# Editing a nanobody against phosphopantetheine adenylyltransferase

The starting design is a 117-residue nanobody that rests against helices and neighbouring loops near the C-terminus of its target, phosphopantetheine adenylyltransferase from Planctomycetota. Every structure and every verdict on binding here comes from a computed prediction, not a measurement.

Target sequence: MEHRGEFRFLEPQDKRGGRTGRGFRARRPVSSVWEVCPGGTIRTVSNTPTKNTDIRHLAIYTGSFDPITLGHLDVLRRARSMFDEIVVAIGRNPEKAPLFVMEERAQMVRDAIAADEVEGAAVRVETYEGLTVDFARRVGACAIIRGIRNSTDLANESQLAITNRKIAGIETVFIVSGEEYAYTSSSLIRQMAALGASIEQLATFVPPVVFDSIRDKQRDPAHPLGAFSRDPLVD

Starting nanobody: QLQLVESGGGLVQAGGSLRLSCTASGSTYAMGWFRQGPGKEREFVAVIYLKIGLTYYVDSVKGRFTISRDNAKNTLYLQMNSLKSEDTAVYYCAASRKVDLLTDGYWGKGTRVTVSS

The predicted pose of the binder on its target:
Amino acid sequence: MEHRGEFRFLEPQDKRGGRTGRGFRARRPVSSVWEVCPGGTIRTVSNTPTKNTDIRHLAIYTGSFDPITLGHLDVLRRARSMFDEIVVAIGRNPEKAPLFVMEERAQMVRDAIAADEVEGAAVRVETYEGLTVDFARRVGACAIIRGIRNSTDLANESQLAITNRKIAGIETVFIVSGEEYAYTSSSLIRQMAALGASIEQLATFVPPVVFDSIRDKQRDPAHPLGAFSRDPLVD
Amino acid sequence: QLQLVESGGGLVQAGGSLRLSCTASGSTYAMGWFRQGPGKEREFVAVIYLKIGLTYYVDSVKGRFTISRDNAKNTLYLQMNSLKSEDTAVYYCAASRKVDLLTDGYWGKGTRVTVSS
Repeated sequence: MEHRGEFRFLEPQDKRGGRTGRGFRARRPVSSVWEVCPGGTIRTVSNTPTKNTDIRHLAIYTGSFDPITLGHLDVLRRARSMFDEIVVAIGRNPEKAPLFVMEERAQMVRDAIAADEVEGAAVRVETYEGLTVDFARRVGACAIIRGIRNSTDLANESQLAITNRKIAGIETVFIVSGEEYAYTSSSLIRQMAALGASIEQLATFVPPVVFDSIRDKQRDPAHPLGAFSRDPLVD
Repeated sequence: QLQLVESGGGLVQAGGSLRLSCTASGSTYAMGWFRQGPGKEREFVAVIYLKIGLTYYVDSVKGRFTISRDNAKNTLYLQMNSLKSEDTAVYYCAASRKVDLLTDGYWGKGTRVTVSS
């Protein structure tokens, strides 16, 4: 949950031909400047910043994604222009009973991304347990991505971001979701599903694979979602 | 602690109309109606999510019941038209300060509706 914020983003800058510079492709040619070194050697000097040529920009986009929503996909689309790779990192929320098990969530995210056909950063999906900063270190992430819908989100997320910086030196990048998603949340979707919401009502909040999966759970009398909708007032 | 007070129940003949009211003691994000018929489990009737204006009804009442809210009075209404004998139940108001009505909700004591043949 997030609030306001504007962020500086790490972007690939230009690259040079690869044999003397490690791991880069140039985005733009730059002017060469010639200088004479001690001993009479002549070399070129780049006039572009060089720091970004040594850094692979992998970020993690963390959440429980139970389920993934159109708001999550909007944040992911915006992030794909800012990084070389994004790992959608599905974690456990110990405070809530899940609607979908971890592998179900991962598969729905993969299917939603494949159907979305958005260009940009490579995207893969992983599940993890334990601390988010440990996962970020394991995959070599330079940043954690979080979506922001409102000022309450930002207050809560800023405290976690400060803690993660202190513990692991990892920065958090906040992306403001599109206004049309200000009230879109997995919690709302789970509640609508428990109350028996139809495909028409769900379609404005979730991608097709998600509302198909919700419908299957609504029809399964053994699933907690079916039992949940029958919650008695009196025992 | 959120307090909910229902009113408006009573005896009505089939085909008639009745309007239930529920007043909440504080701000709410979601409000709704549930009912429990004789010998039955509680069932969902209708909900309104106030900030986004979303409403949802169980199929058996669509077109006959209308949920609405008077924000100035902090009062939820259920307008029940074309009542049938199977609508006989104790009707409960529910409200939550959060999106999760079933888990985080507060409940009224209920108001009885009896639809006679």

Residues are numbered sequentially along each chain, not by an antibody scheme. The binder's Phe34, Phe44, Val47, Tyr56 and Leu102 gather around target Leu195, while the backbones of binder Leu101 and Leu102 hydrogen-bond to target Gln191. Binder Tyr49 and Val99 cover target Leu188, and binder Lys51 and Ile52 lean on target Tyr183. Each mutant is made from the best design so far, the incumbent, and compared with it.

## K51A/T103G

Problem: We need a binder at least as good as the incumbent. Does K51A/T103G clear that bar?

Solution: No, it is predicted to fall far short, and has no reliable pose. Binder Lys51 lies against target Tyr183, while Thr103 has no steady partner. Alanine may give up useful packing, or glycine may loosen the loop; this mutant cannot separate the two.

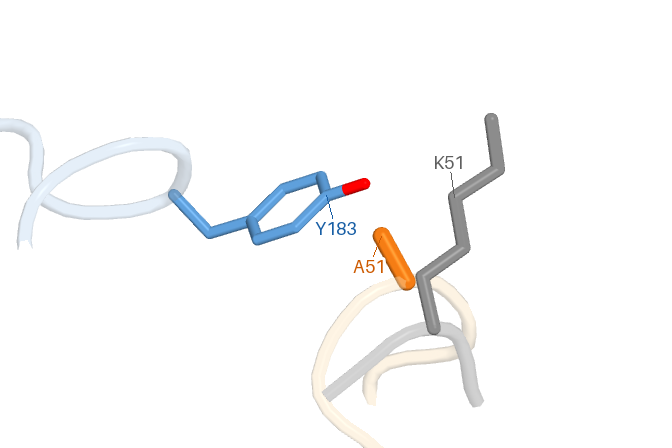
K51A is shown beside target Tyr183, with the old side chain gray, the new one orange and the target blue. These views use one predicted model apiece and draw its polar contacts as dashes; the text counts only contacts that most of the models share.

## I52L/L102R/T103V

Problem: If we make I52L/L102R/T103V, do we lose affinity?

Solution: Yes, predicted affinity falls, and the placement becomes uncertain. Binder Leu102 nestles against target Gln191, Leu195 and Phe228, a largely nonpolar setting that probably suits charged arginine poorly. The edits at 52, beside target Tyr183, and at 103 may also contribute.

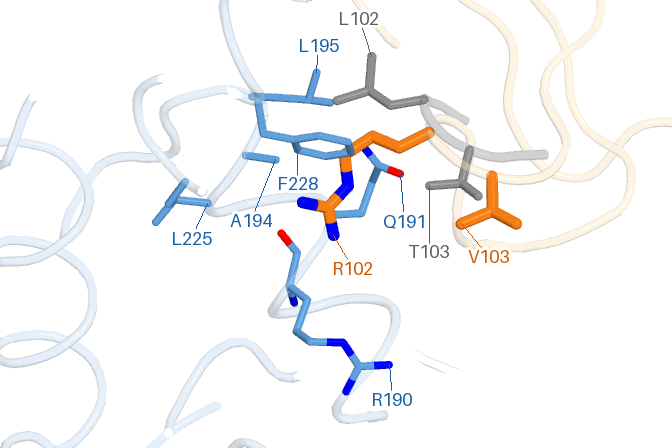
L102R and T103V are laid onto the incumbent's pose near target Arg190, Gln191, Ala194, Leu195, Leu225 and Phe228.

## I52E/L102K

Problem: If you try I52E/L102K, what outcome for binding do you anticipate?

Solution: A large predicted decline, with no dependable pose. Both edits put charge where the binder has hydrocarbon, one against target Tyr183 and the other against Leu195 and Phe228. Stripping water from an unpaired charge is costly, a plausible penalty at either site.

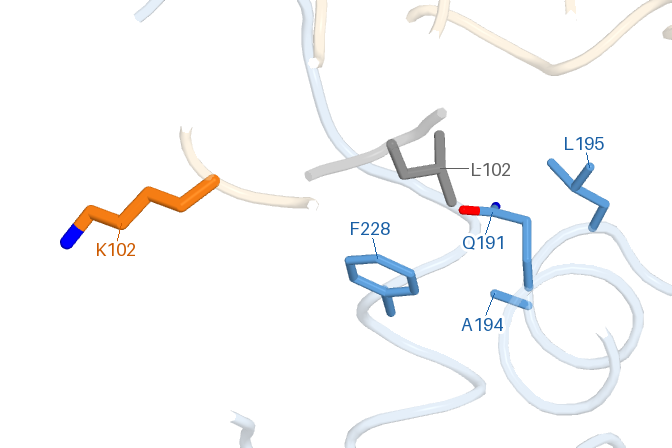
L102K is laid onto the incumbent's pose among target Gln191, Ala194, Leu195 and Phe228.

## I52D/K98G/T103G

Problem: Would I52D/K98G/T103G bind the target any differently from the incumbent?

Solution: Yes, it is expected to bind much more weakly, and cannot be placed with confidence. Short, charged aspartate seems a poor substitute for binder Ile52 against target Tyr183. Binder Lys98 and Thr103 make no lasting contacts, but two glycines could leave their loop too flexible.

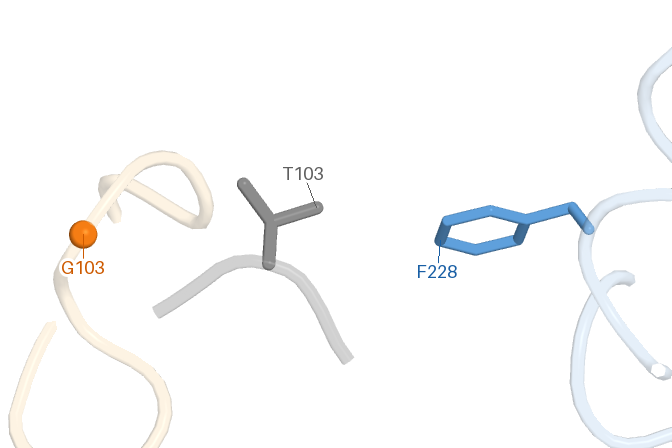
T103G is laid onto the incumbent's pose near target Phe228.

## K51F/T103S

Problem: Does K51F/T103S raise binding?

Solution: It doesn't; it lowers predicted binding sharply. Phenylalanine might look like a natural partner for target Tyr183, which binder Lys51 touches, yet no clear pose emerges. The rigid ring may not fit, or serine may alter the loop; the contacts leave the cause open.

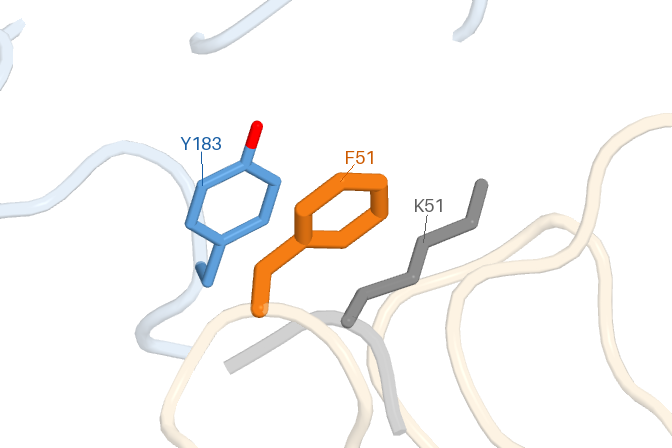
K51F is shown beside target Tyr183.

## L102Q

Problem: Is the L102Q mutant predicted to bind the target more strongly?

Solution: No, it is predicted to bind far more weakly, without a settled pose. Here position 102 is tested alone. Glutamine could still offer the backbone hydrogen bond to target Gln191, so the likely loss is leucine's nonpolar fit against target Leu195 and Phe228. That reading also suits the arginine and lysine mutants.

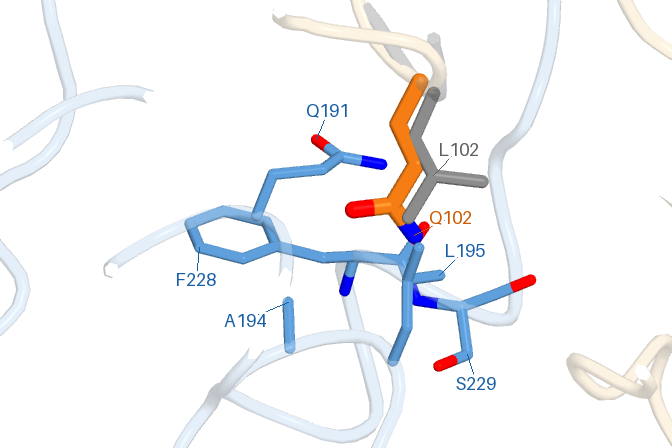
L102Q is shown with target Gln191, Ala194, Leu195, Phe228 and Ser229.

## Y56F

Problem: Does Y56F give a binder at least as good as the incumbent?

Solution: Yes, it is predicted to surpass it, and becomes the new incumbent. Binder Phe56 keeps tyrosine's contacts with target Leu195, Ala197 and Gln201 and adds Met192. Removing the hydroxyl probably lets the ring settle more comfortably on this mostly nonpolar patch.

The pose also shifts. Binder Tyr29 reaches target Tyr183, and binder Tyr49 hydrogen-bonds to target Gln191 and touches Leu195. In exchange, binder Val47 leaves Leu195, Ile52 leaves Tyr183, and Leu101 loses its backbone bond to Gln191.

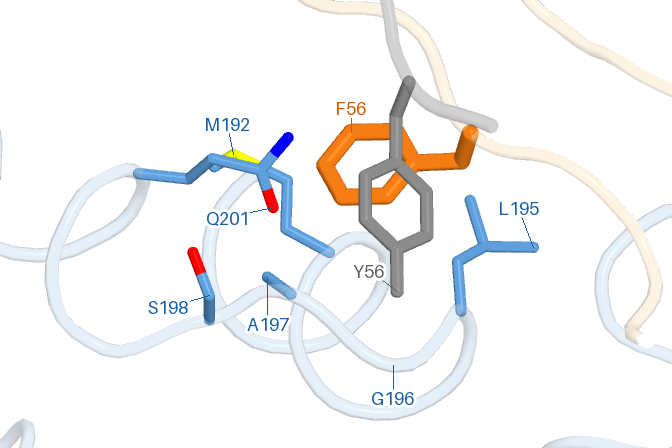
Y56F is shown with target Met192, Leu195, Gly196, Ala197, Ser198 and Gln201.

## K51L/F56R/T103I

Problem: Does K51L/F56R/T103I cost us affinity?

Solution: Yes, computed affinity drops steeply, leaving no trustworthy pose. Arginine brings charge to the patch around target Met192 and Leu195, making it a reasonable suspect. But the mutant also changes binder Lys51, on target Tyr183, and Thr103, which now touches target Leu233, so the blame is uncertain.

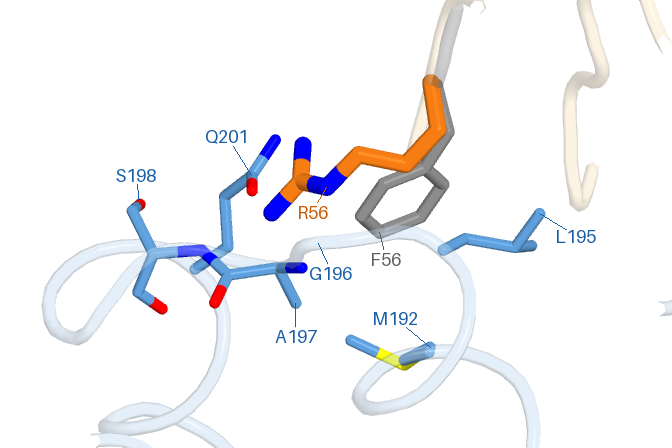
F56R is laid onto the incumbent's pose beside target Met192, Leu195, Gly196, Ala197, Ser198 and Gln201.

## F56L/T103E

Problem: What should we anticipate from F56L/T103E?

Solution: A predicted improvement, and both edits carry forward. Binder Leu56 stays on target Met192, Leu195 and Ala197 but loses Gln201, suggesting that this patch accepts a nonpolar side chain without a ring. Binder Glu103 gives up threonine's contact with target Leu233 and only grazes target Lys96, too little to claim a salt bridge.

As the pose moves, binder Phe34 meets target Phe228, Ile52 returns to Tyr183, and the Thr55 backbone bonds to Gln201. The recently gained contacts of binder Tyr29 and Tyr49 disappear. Neither edit can take the credit alone.

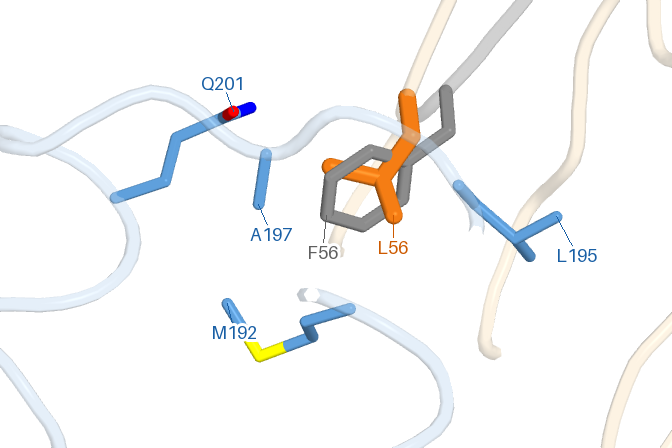
F56L is shown with target Met192, Leu195, Ala197 and Gln201.

## V99F

Problem: Would V99F bind any differently from the incumbent?

Solution: Yes, it is modelled as binding more weakly. Binder Val99 sits on target Ser187 and Leu188; phenylalanine instead reaches Tyr183 and makes a backbone hydrogen bond to Gln191. Binder Tyr49 also gains a bond to Gln191, but binder Asp100 trades its salt bridge with target Lys96 and its bond to Gln191 for a bond to Ser187. The larger side chain seems to rearrange the loop at a cost the new contacts do not repay.

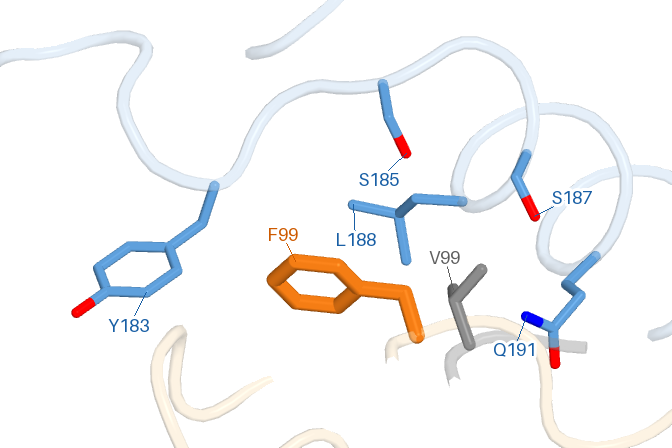
V99F is shown with target Tyr183, Ser185, Ser187, Leu188 and Gln191.

## L56F/K98N/L101I

Problem: Is L56F/K98N/L101I predicted to bind more strongly?

Solution: Yes, predicted binding strengthens, and this mutant becomes the incumbent. Binder Phe56 recovers target Gln201, and binder Leu54 picks up target Phe205. Binder Ile101 keeps the backbone bond to target Gln191, while Asn98, like the lysine before it, has no regular partner. Fuller packing may explain the gain, though the three edits are not separated.

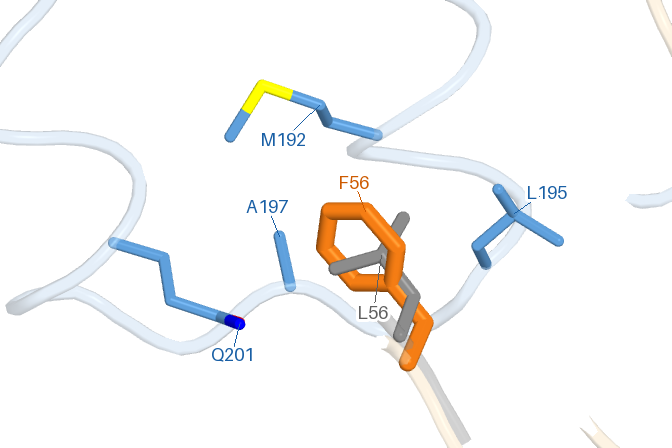
L56F is shown with target Met192, Leu195, Ala197 and Gln201.

## Y49D

Problem: Does Y49D clear the bar the incumbent sets?

Solution: No, its predicted binding falls far below it, and its pose is unresolved. Binder Tyr49 covers target Leu188. Aspartate removes the broad ring and sets a charge beside that leucine, and either change could hurt.

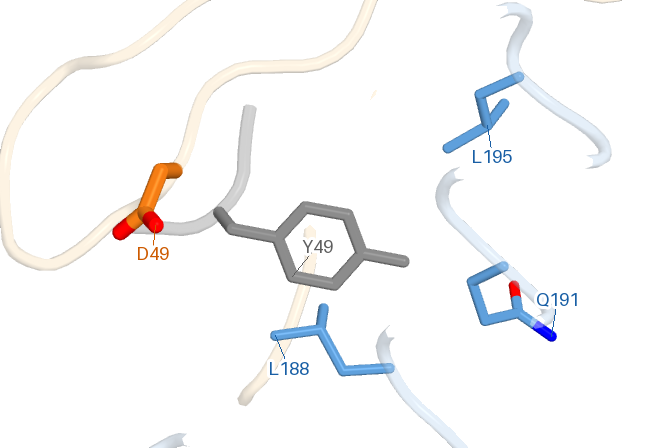
Y49D is laid onto the incumbent's pose near target Leu188, Gln191 and Leu195.

## Y49E

Problem: If we make Y49E, do we lose affinity?

Solution: Yes, expected affinity falls heavily, again with no convincing pose. Glutamate's extra reach does not rescue the acid, which suggests that target Leu188 needs a large, uncharged partner.

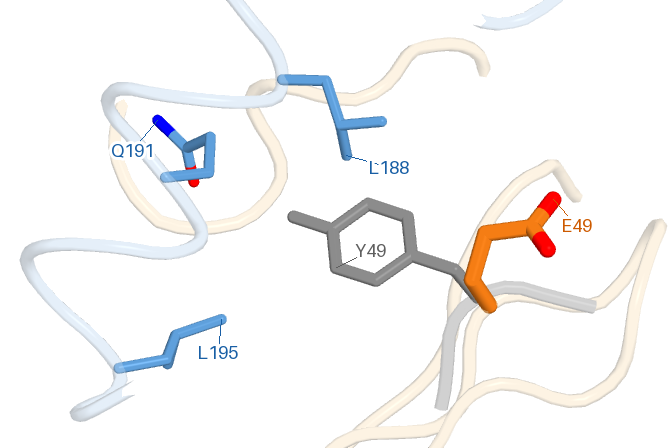
Y49E is laid onto the incumbent's pose near target Leu188, Gln191 and Leu195.

## K51V/Y106S

Problem: What outcome do you anticipate for K51V/Y106S?

Solution: Essentially no predicted change, so the incumbent stays. Binder Val51 touches target Tyr183 as lysine does, suggesting that the charge is dispensable. Binder Ser106 loses tyrosine's contact with target Asp235, and binder Glu103 replaces Asp100 as a hydrogen-bond partner of target Gln191. The earlier losses involving position 51 all include an edit at 103, so they do not show that lysine is required.

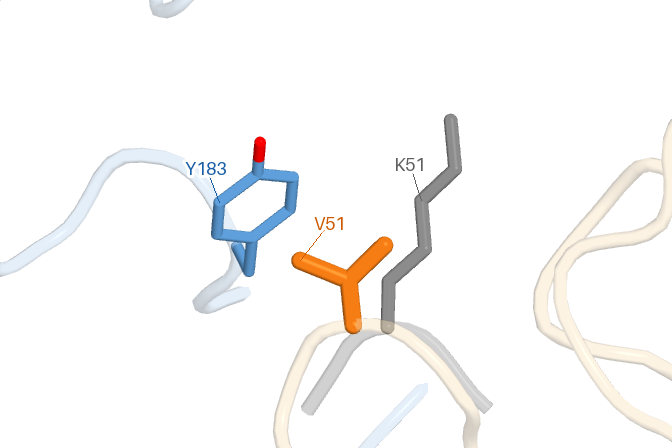
K51V is shown beside target Tyr183.

## What this target wants from a binder

The best design carries Y56F/K98N/L101I/T103E. It is predicted to bind far better than the start, with a confidently modelled interface.

Final nanobody: QLQLVESGGGLVQAGGSLRLSCTASGSTYAMGWFRQGPGKEREFVAVIYLKIGLTFYVDSVKGRFTISRDNAKNTLYLQMNSLKSEDTAVYYCAASRNVDILEDGYWGKGTRVTVSS

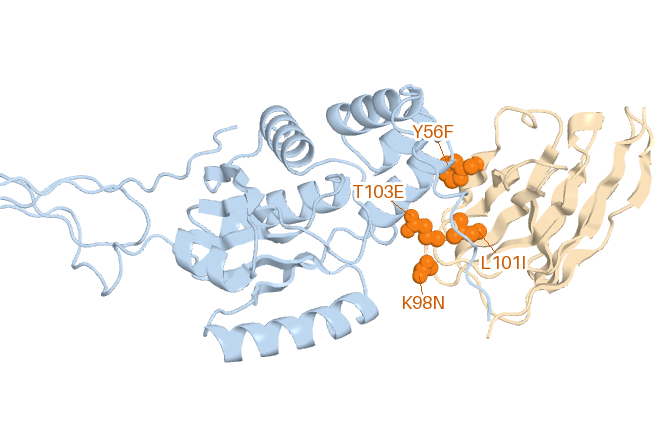
The whole final complex shows the target in pale blue and the binder in pale orange, with side chains that differ from the start as orange spheres.

The predictions favor nonpolar cover for target Leu188, Met192, Leu195 and Phe228. Single edits give the clearest guidance on the binder: keep leucine at 102 and tyrosine at 49, prefer compact valine to phenylalanine at 99, and prefer phenylalanine to tyrosine at 56, where leucine also serves alongside Glu103.

Hydrogen bonds accompany that packing. Binder Asp100 and the backbones of 101 and 102 hold target Gln191, and the backbone of binder Thr55 holds target Gln201. Binder Ile52 lies on target Tyr183 and Leu188, although its value, like that of Asn98, Ile101 and Glu103, is tested only in combinations.

The predictions discourage acids at 49 and polar or charged side chains at 102. Less certainly, because other edits come along with them, they also discourage charge at 52 or 56 and glycine at 98 or 103.